# Interface mutations in a minibinder against a Streptomyces I36 peptidase inhibitor

The target was a Streptomyces protein of peptidase inhibitor family I36.

Target sequence: MALAAGLSSASVSSAAAAPVREIWGSGLDACPQESLCLYQNDDFNGSSDARIWIVTGDVGNLSTYDANDRATSVYYNASHGSATLYANKHYNNGNLDDMLRLSGGDRYADLHESLPGLHGSDDDGERPATVKMNDRISSVTFSTF

Starting binder sequence: SRRRRNLEWQLVTFENVIVKYPDLEMFENFLDNLRERGFYELYEYLKPVYEEAKGSDDMRRVLREGVEEYRRRRQ

Predicted starting complex, target first:
């Protein structure tokens, strides 16, 4: 089962709220507590209000929310835990490809920069363990620790 | 060390994806990638975990216990 929107078991209960919602805004203060916020522009939309995707649950395909490959900055406004950002849909399909992890409180103002993450070819020994994730974030998981 | 850091990323991937969303095809992909990228020790350790998961009615428990034991052995 590859679809991330609405994690359904066999229950016939009404679906929970979608794990992604979109607002128009800027700044770190626009990101609610216990949320991962994907900002359309760098510096958390610092030049002007723009799109922010607020993510509160695992998402196997951000294109379901028109958020795939769109983010330039990111903030994980949480007291603990981590969020892992994957370059490919469906959590990289079990492949060892580009990903970036944020602990609670972490933020990156410009995903064009080389960031401390996993590059798909990190076993070469010649390259630092860094990744560029601008306009590449396609799926997300959260961990409680 | 770079090798230890890369191994930790493989374990994080296993825990966040394979254990959380048990899927034998994704597990097979993960195993193939470990072999292709030279993580042979983890690959050989997880092969029997894969076989046990195939026969289990509680795959998530098998996978979680497998990775926890691997981490314990590395202590």
């Amino acid at each position: 089962m590859a679809l991330a929107a609405g994690l359904s078991s066999a229950s016939v209960s009404s679906a929970a709220a979608a794990p992604v919602r979109e607002i128009w805004g800027s700044g770190l203060d626009a990101c609610p507590q216990e949320s991962l916020c994907l900002y359309q522009n760098d510096d958390f939309n610092g030049s002007s209000d723009a799109r922010i995707w607020i993510v509160t649950g695992d998402v196997g395909n951000l294109s379901t929310y028109d958020a795939n490959d769109r983010a330039t900055s990111v903030y994980y406004n949480a007291s603990h835990g981590s969020a892992t950002l994957y370059a490919n849909k469906h959590y990289n399909n079990g492949n060892l490809d580009d990903m970036l992890r944020l602990s609670g409180g972490d933020r990156y103002a410009d995903l064009h920069e080389s960031l401390p993450g996993l590059h798909g070819s990190d076993d070469d020994g010649e390259r630092p363990a860094t990744v560029k994730m601008n306009d590449r974030i396609s799926s997300v998981t959260f961990s409680t620790f | 060390s770079r090798r230890r850091r890369n191994l930790e990323w493989q374990l994080v991937t296993f825990e966040n994806v394979i254990v959380k969303y048990p899927d034998l095809e994704m597990f097979e992909n993960f195993l193939d990638n470990l072999r292709e990228r030279g993580f042979y020790e983890l690959y050989e350790y997880l092969k029997p975990v894969y076989e046990e998961a195939k026969g289990s009615d509680d795959m998530r428990r098998v996978l979680r216990e497998g990775v926890e034991e691997y981490r314990r052995r590395r202590q």

All structures and changes in binding were computational predictions, and none was measured in the laboratory.

## Helix 2 and the target loop around Leu96

The first mutant changed binder asparagine 29 to phenylalanine and phenylalanine 30 to histidine, both in helix 2. Asn29 had hydrogen-bonded to the backbone of target Asn93, and Phe30 had rested against target Leu96. With both mutations in place, predicted engagement was far worse than for the starting design, which remained the running best. The mutant could not be placed reliably on the target, and the loss could not be assigned to either mutation.

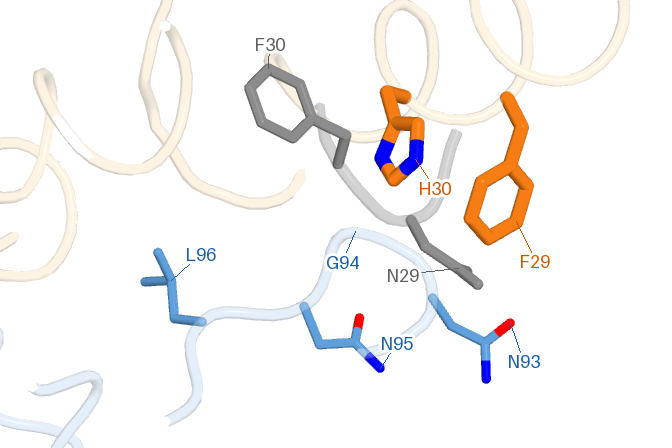
Asparagine 29 to phenylalanine and phenylalanine 30 to histidine near target Asn93 to Leu96, with old side chains in gray, new ones in orange and target residues in blue. In every panel, a dashed line is a polar contact in that particular model; a bond that most other predictions lack is treated as absent in the text.

Binder phenylalanine 30 to arginine replaced only the ring beside target Leu96. The predicted effect on binding was unfavorable. No dependable bound arrangement emerged, although a charged side chain was plausibly a poor partner for leucine.

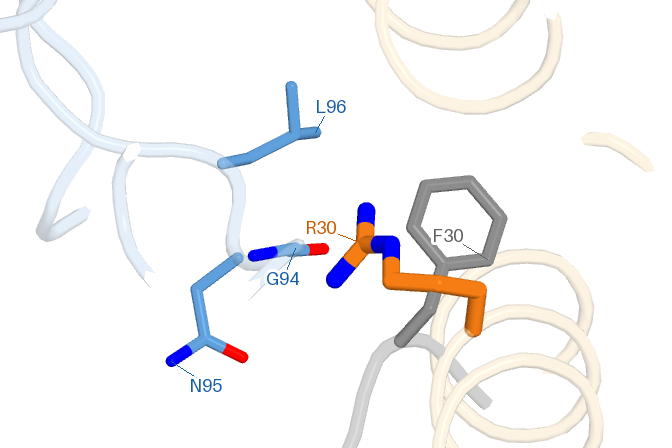
Phenylalanine 30 to arginine, with target Gly94, Asn95 and Leu96.

Further along helix 2, arginine 37 to tyrosine replaced a residue that touched target Leu96 and hydrogen-bonded to the backbone of target Gly120. The prediction placed this mutant far above the running best, and it was carried forward. Tyr37 kept the Leu96 contact without the hydrogen bond. Elsewhere, binder Asn16 and Glu25 gained hydrogen bonds to target Thr141 and Asn93, respectively, while binder Phe30 lost its contact with Leu96. An uncharged aromatic ring may have suited this partly nonpolar surface better than arginine did.

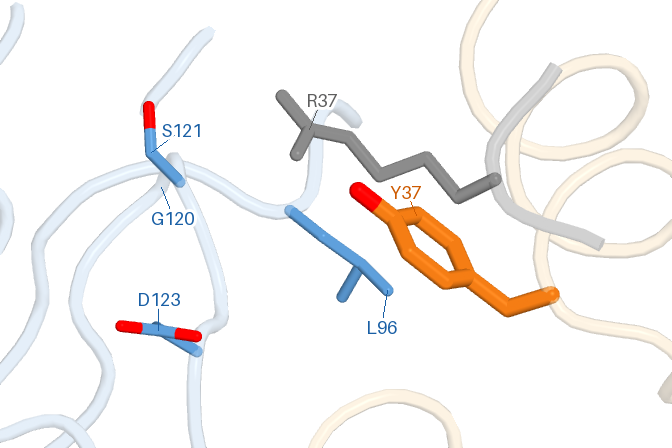
Arginine 37 to tyrosine, with target Leu96, Gly120, Ser121 and Asp123.

## Contacts around target Asp58, Gly94 and Leu118

Tyrosine 21 to arginine altered a binder loop residue that hydrogen-bonded to target Asp58 and lay against target Tyr91. The binder ended up with far weaker predicted binding, and the mutation was dropped. Arg21 formed a salt bridge with Asp58 and still reached Tyr91, but binder Thr13, Glu25 and Asn29 lost contacts along target Asn93 to Asn95. The rigid ring may have positioned the binder in a way that a flexible, charged side chain could not.

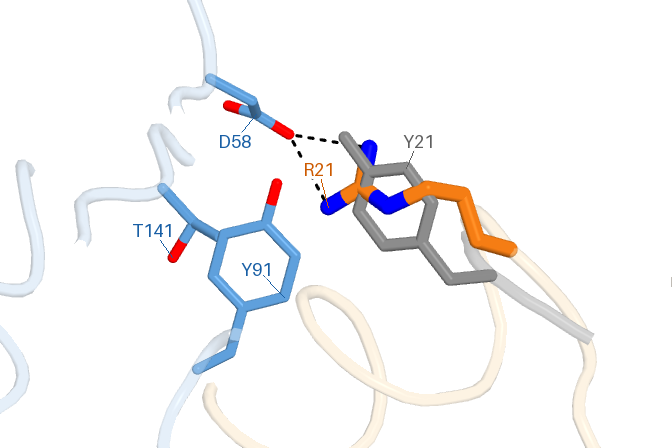
Tyrosine 21 to arginine, with target Asp58, Tyr91 and Thr141.

Binder phenylalanine 30 to leucine shortened a side chain that now only grazed target Gly94. With leucine in place, the target was predicted to be engaged less well than by the running best. Leu30 made similarly slight contact, but the binder shifted and its Asn16 lost hold of target Thr141. The phenyl ring may therefore have helped to seat the binder, a role that hydrophobicity alone did not seem to fill.

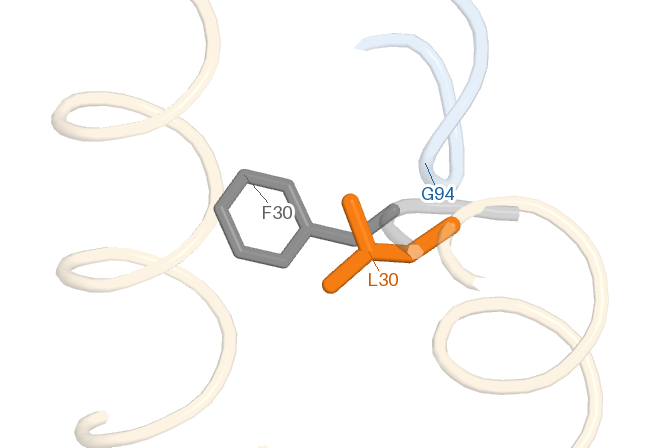
Phenylalanine 30 to leucine, with target Gly94.

Asparagine 6 to tyrosine changed a position in the binder's N-terminal loop that had no persistent contact with the target. The computed verdict on binding was strongly unfavorable. Tyr6 reached target Leu118, but binder Gln10 left target Leu96, and the hydrogen bonds from binder Asn16 and Glu25 disappeared. Accommodating the bulky ring probably cost more across the interface than the new contact returned.

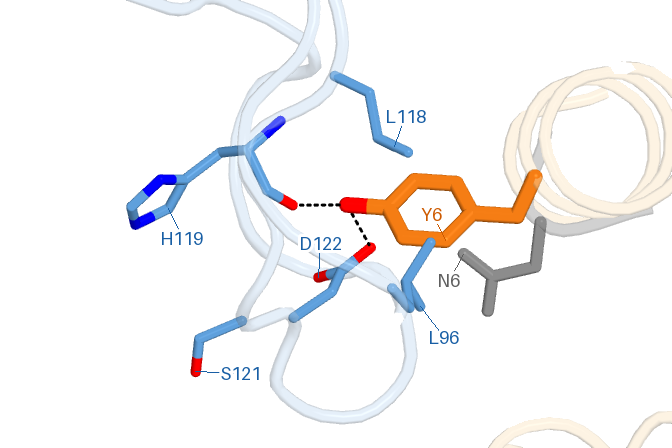
Asparagine 6 to tyrosine, with target Leu96, Leu118, His119, Ser121 and Asp122.

In binder helix 1, threonine 13 to valine exchanged a hydroxyl for a methyl group on a residue touching target Gly94. Modelling ranked the mutant above the running best, and Val13 was retained alongside Tyr37. The valine kept the Gly94 contact and added one with target Met99, while binder Arg5 reached target Ala129. A fully nonpolar side chain of similar size was likely a better match for the methionine.

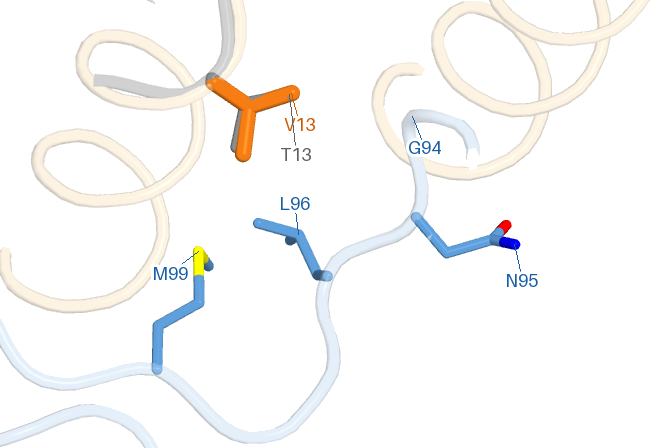
Threonine 13 to valine, with target Gly94, Asn95, Leu96 and Met99.

## The N-terminal loop and polar contacts of the helices

Binder arginine 2 to histidine removed a side chain that lay against target Gly125 and formed a salt bridge with target Glu126. The mutant was expected to bind about as well as before and was not adopted. His2 only brushed target Glu126 and Arg127, while binder Arg5 gained hydrogen bonds to the backbone of target Gly117 and Ala129. Either the salt bridge contributed little or the new bonds made up for it.

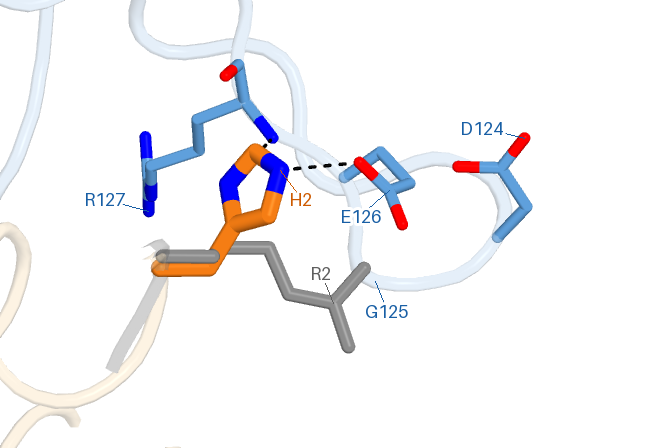
Arginine 2 to histidine, with target Asp124 to Arg127.

In binder helix 2, asparagine 33 to serine shortened a residue that hydrogen-bonded to target Asn95 and the Gly94 backbone and touched Leu96. With serine in place, predicted engagement matched that of the running best, which stayed unchanged. Ser33 kept the Asn95 bond and the Leu96 contact, and bonded to the backbone of Leu96 instead of Gly94. The smaller polar residue appeared to do much the same job.

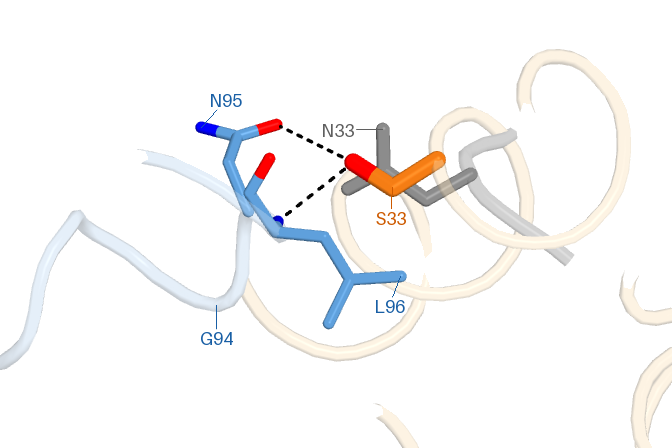
Asparagine 33 to serine, with target Gly94, Asn95 and Leu96.

Arginine 5 to tyrosine replaced a binder loop residue in contact with target Ala129. The predicted effect on binding was neutral, so Arg5 stayed. Tyr5 touched target Leu118 as well as Ala129 and hydrogen-bonded to the backbone of target Gly117. The contacts did not explain why these additions brought no gain.

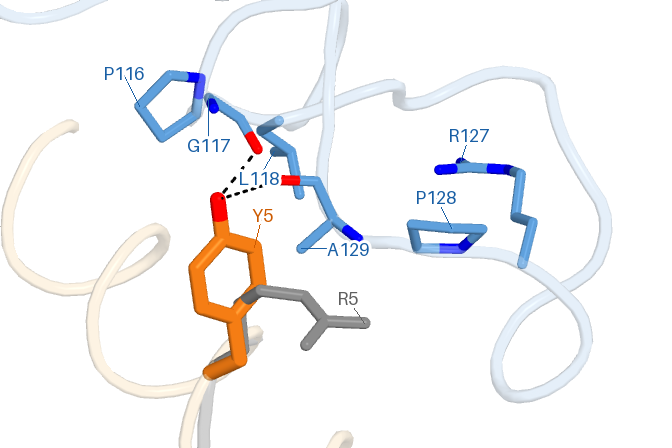
Arginine 5 to tyrosine, with target Pro116 to Leu118 and Arg127 to Ala129.

A double mutant combined valine 12 to glutamate in helix 1 with asparagine 33 to serine. Binder Val12 had rested against target Arg101, and binder Asn33 had contacted target Gly94 to Leu96. The pair was computed to rank above the running best, and both mutations were carried forward. Glu12 formed a salt bridge with Arg101 and a hydrogen bond with target Ser82, and Ser33 again bonded to Asn95 and the Leu96 backbone. The binder also shifted, bringing its Asn6 and Gln10 onto target Leu118 and its Val13 onto target Leu96. Because Ser33 alone had been neutral, the new charge pair was the likelier source of the gain, although Glu12 was not tested alone and the two may have acted together.

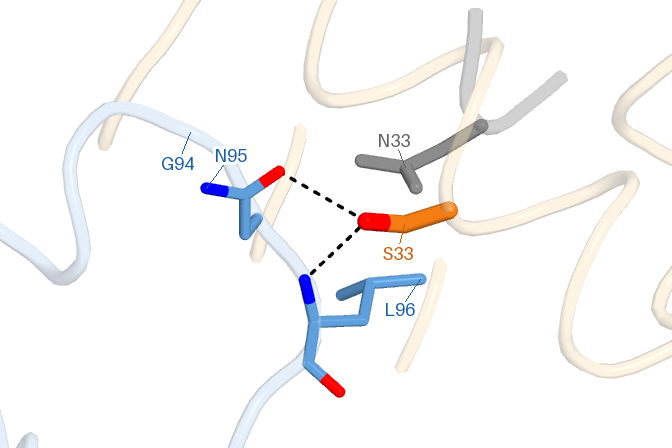
Asparagine 33 to serine in the double mutant, with target Gly94, Asn95 and Leu96.

## The face of helix 2 along target Asn93 to Asp97

Binder phenylalanine 30 to tyrosine added a hydroxyl to a ring that now sat against target Gly94 and Leu96. Predicted binding ended up far worse, and Phe30 was kept. Tyr30 made only glancing contact with Gly94, the binder moved, and its Trp9 lost contact with target Met99, Leu100 and Gly117. Together with the other substitutions at position 30, this suggested a need for both the shape and the nonpolar character of phenylalanine.

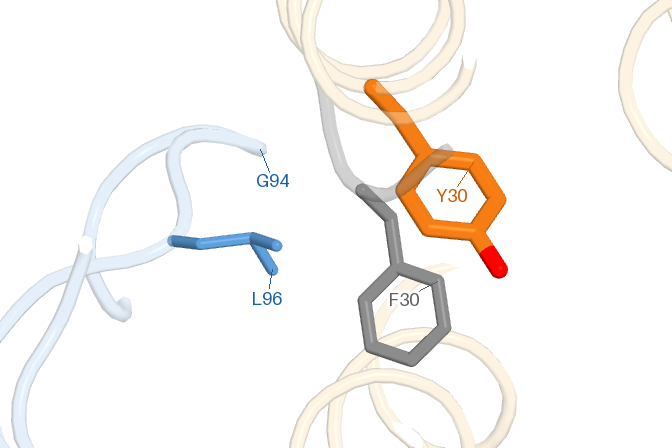
Phenylalanine 30 to tyrosine, with target Gly94 and Leu96.

Binder methionine 26 to arginine introduced a charge at a position lying against target Asn93 and Gly94. With arginine in place, the modelled engagement was about equal to that of the running best, and Met26 stayed. Arg26 touched the same residues, probably because its long aliphatic stem could stand in for methionine.

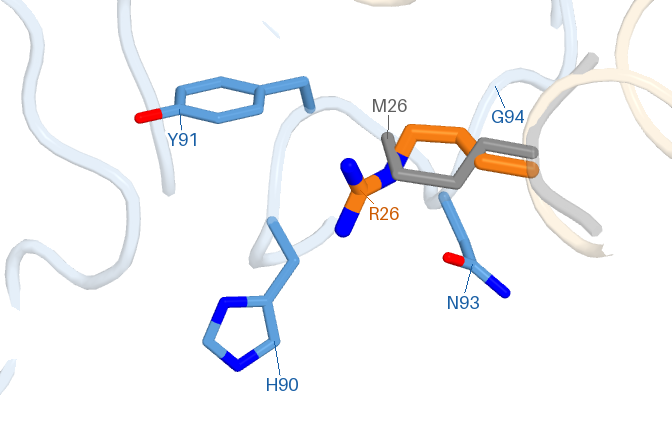
Methionine 26 to arginine, with target His90, Tyr91, Asn93 and Gly94.

Binder glutamate 36 to arginine reversed the charge of a residue that lacked any stable contact with the target. The computed verdict was neutral, and the mutation was not retained. Arg36 scarcely reached target Asn95 and Asp97, so it was presumably too peripheral to benefit from the aspartate's negative charge.

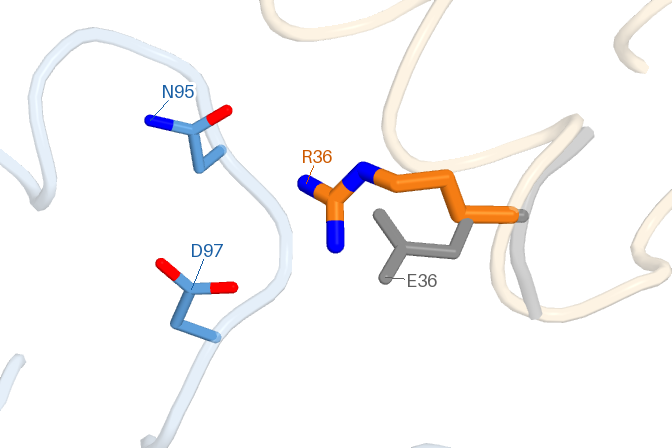
Glutamate 36 to arginine, with target Asn95 and Asp97.

Binder asparagine 29 to leucine put a nonpolar group of similar size in place of the amide that hydrogen-bonded to the backbone of target Asn93. The prediction placed this mutant far below the running best. Leu29 only skimmed target Asn93 and Gly94. The binder shifted, its Trp9 came away from target Met99 and Leu100, and its Glu12 lost the bond to target Ser82. The Asn29 hydrogen bond probably helped to hold the binder in register, consistent with the earlier double mutant that carried phenylalanine here.

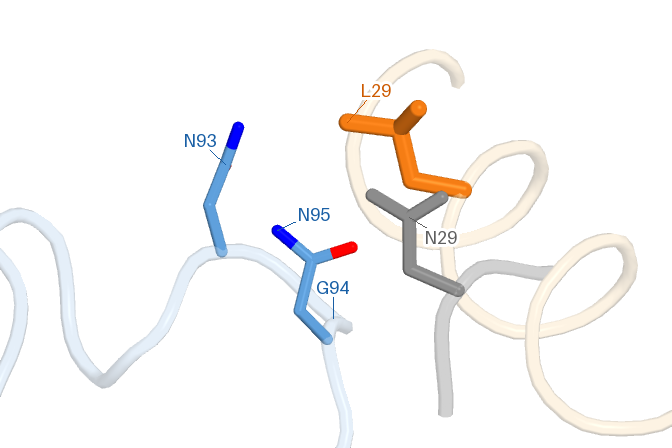
Asparagine 29 to leucine, with target Asn93, Gly94 and Asn95.

Binder tyrosine 37 to tryptophan enlarged a ring that by now touched target Leu96 and His119 and hydrogen-bonded to target Asp97. The binder was predicted to bind about as well as before, and Tyr37 stayed. Trp37 lay against target Arg127 instead. Since the two rings performed alike with different partners, the earlier gain over arginine may have reflected aromatic bulk or removal of the charge more than any particular contact.

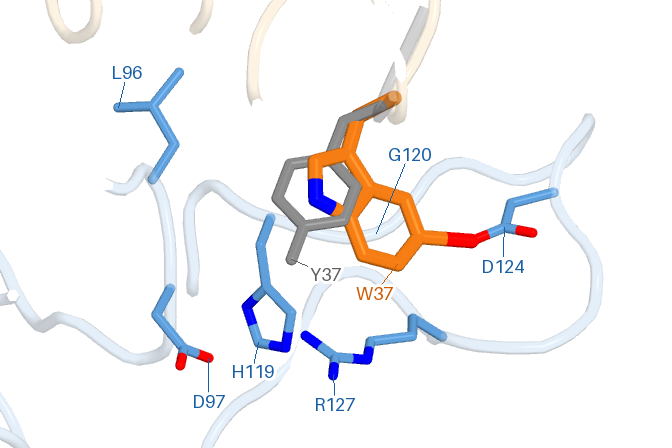
Tyrosine 37 to tryptophan, with target Leu96, Asp97, His119 and Arg127.

## Helix 1 and the target strand at Thr141

Binder asparagine 16 to serine trimmed a side chain that rested on target Thr141. The predicted effect on binding was neutral, leaving the running best unchanged. Ser16 kept that contact, which suggested that a small, uncharged polar residue was sufficient.

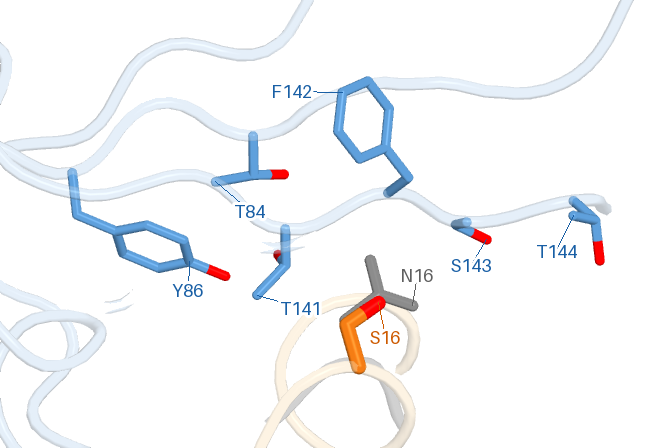
Asparagine 16 to serine, with target Thr84, Tyr86 and Thr141 to Thr144.

Binder asparagine 16 to glutamate placed a longer, charged side chain at the same contact with target Thr141. Modelling ranked it below the running best, and Asn16 was kept. Glu16 hydrogen-bonded to target Thr84 and Thr141 and formed a salt bridge with target Arg101. However, binder Trp9 lost contact with target Met99 and Leu100, as did binder Asn6 with target Leu118. The new polar bonds may have drawn helix 1 away from more valuable nonpolar packing.

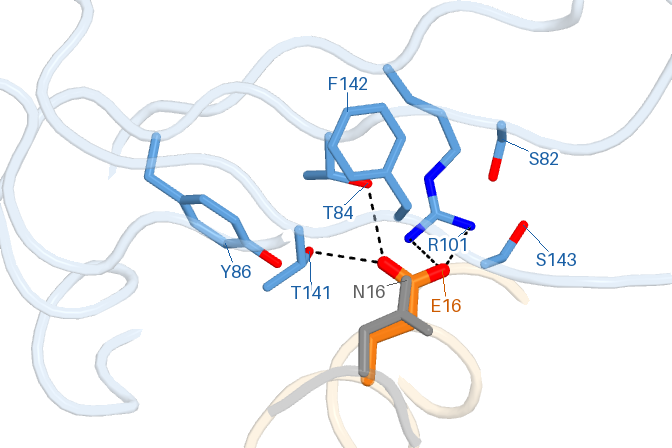
Asparagine 16 to glutamate, with target Thr84, Arg101, Thr141 and Ser143.

## The interface as a whole

The best design overall carried valine 12 to glutamate, threonine 13 to valine, asparagine 33 to serine and arginine 37 to tyrosine. Its predicted binding was far better than that of the starting design, and its interface was modelled with confidence.

Final binder sequence: SRRRRNLEWQLEVFENVIVKYPDLEMFENFLDSLREYGFYELYEYLKPVYEEAKGSDDMRRVLREGVEEYRRRRQ

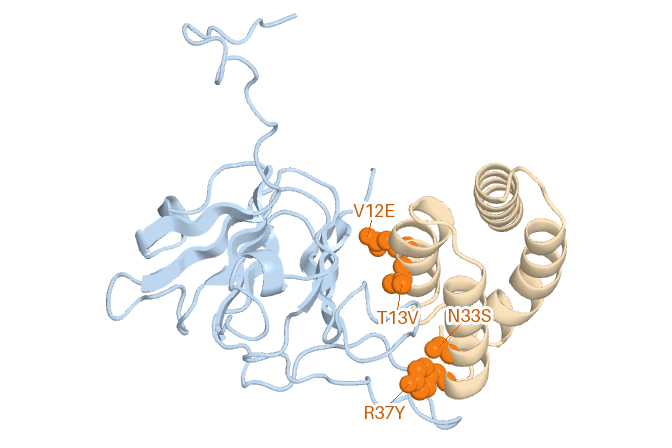
The whole final complex, with the target in pale blue, the binder in pale orange and the side chains that differ from the start as orange spheres.

The predictions favored a binder that surrounded target Leu96 with nonpolar and aromatic side chains, here Val13, Phe30, Leu34, Tyr37 and Phe39. Position 37 did best with tyrosine or tryptophan, position 13 preferred valine to threonine, and no replacement tried at position 30 matched phenylalanine. Binder Trp9 lay across target Met99 to Arg101, Gly117 and Leu118. It was never mutated, but its packing was reduced in several of the poorer mutants.

Around this core, the favored binder residues were Asn29 against the backbone of target Asn93, Tyr21 against target Asp58 and Tyr91, and, in combination with Ser33, Glu12 against target Arg101 and Ser82. Binder positions 16 and 33 accepted either asparagine or serine, and positions 2, 5, 26 and 36 each tolerated the one substitution tried.

The predictions argued against a nonpolar residue at binder position 29, arginine at 21, tyrosine at 6 and glutamate at 16. The last three each made new local interactions while contacts were lost elsewhere, so an added salt bridge or ring contact was no assurance of better predicted binding.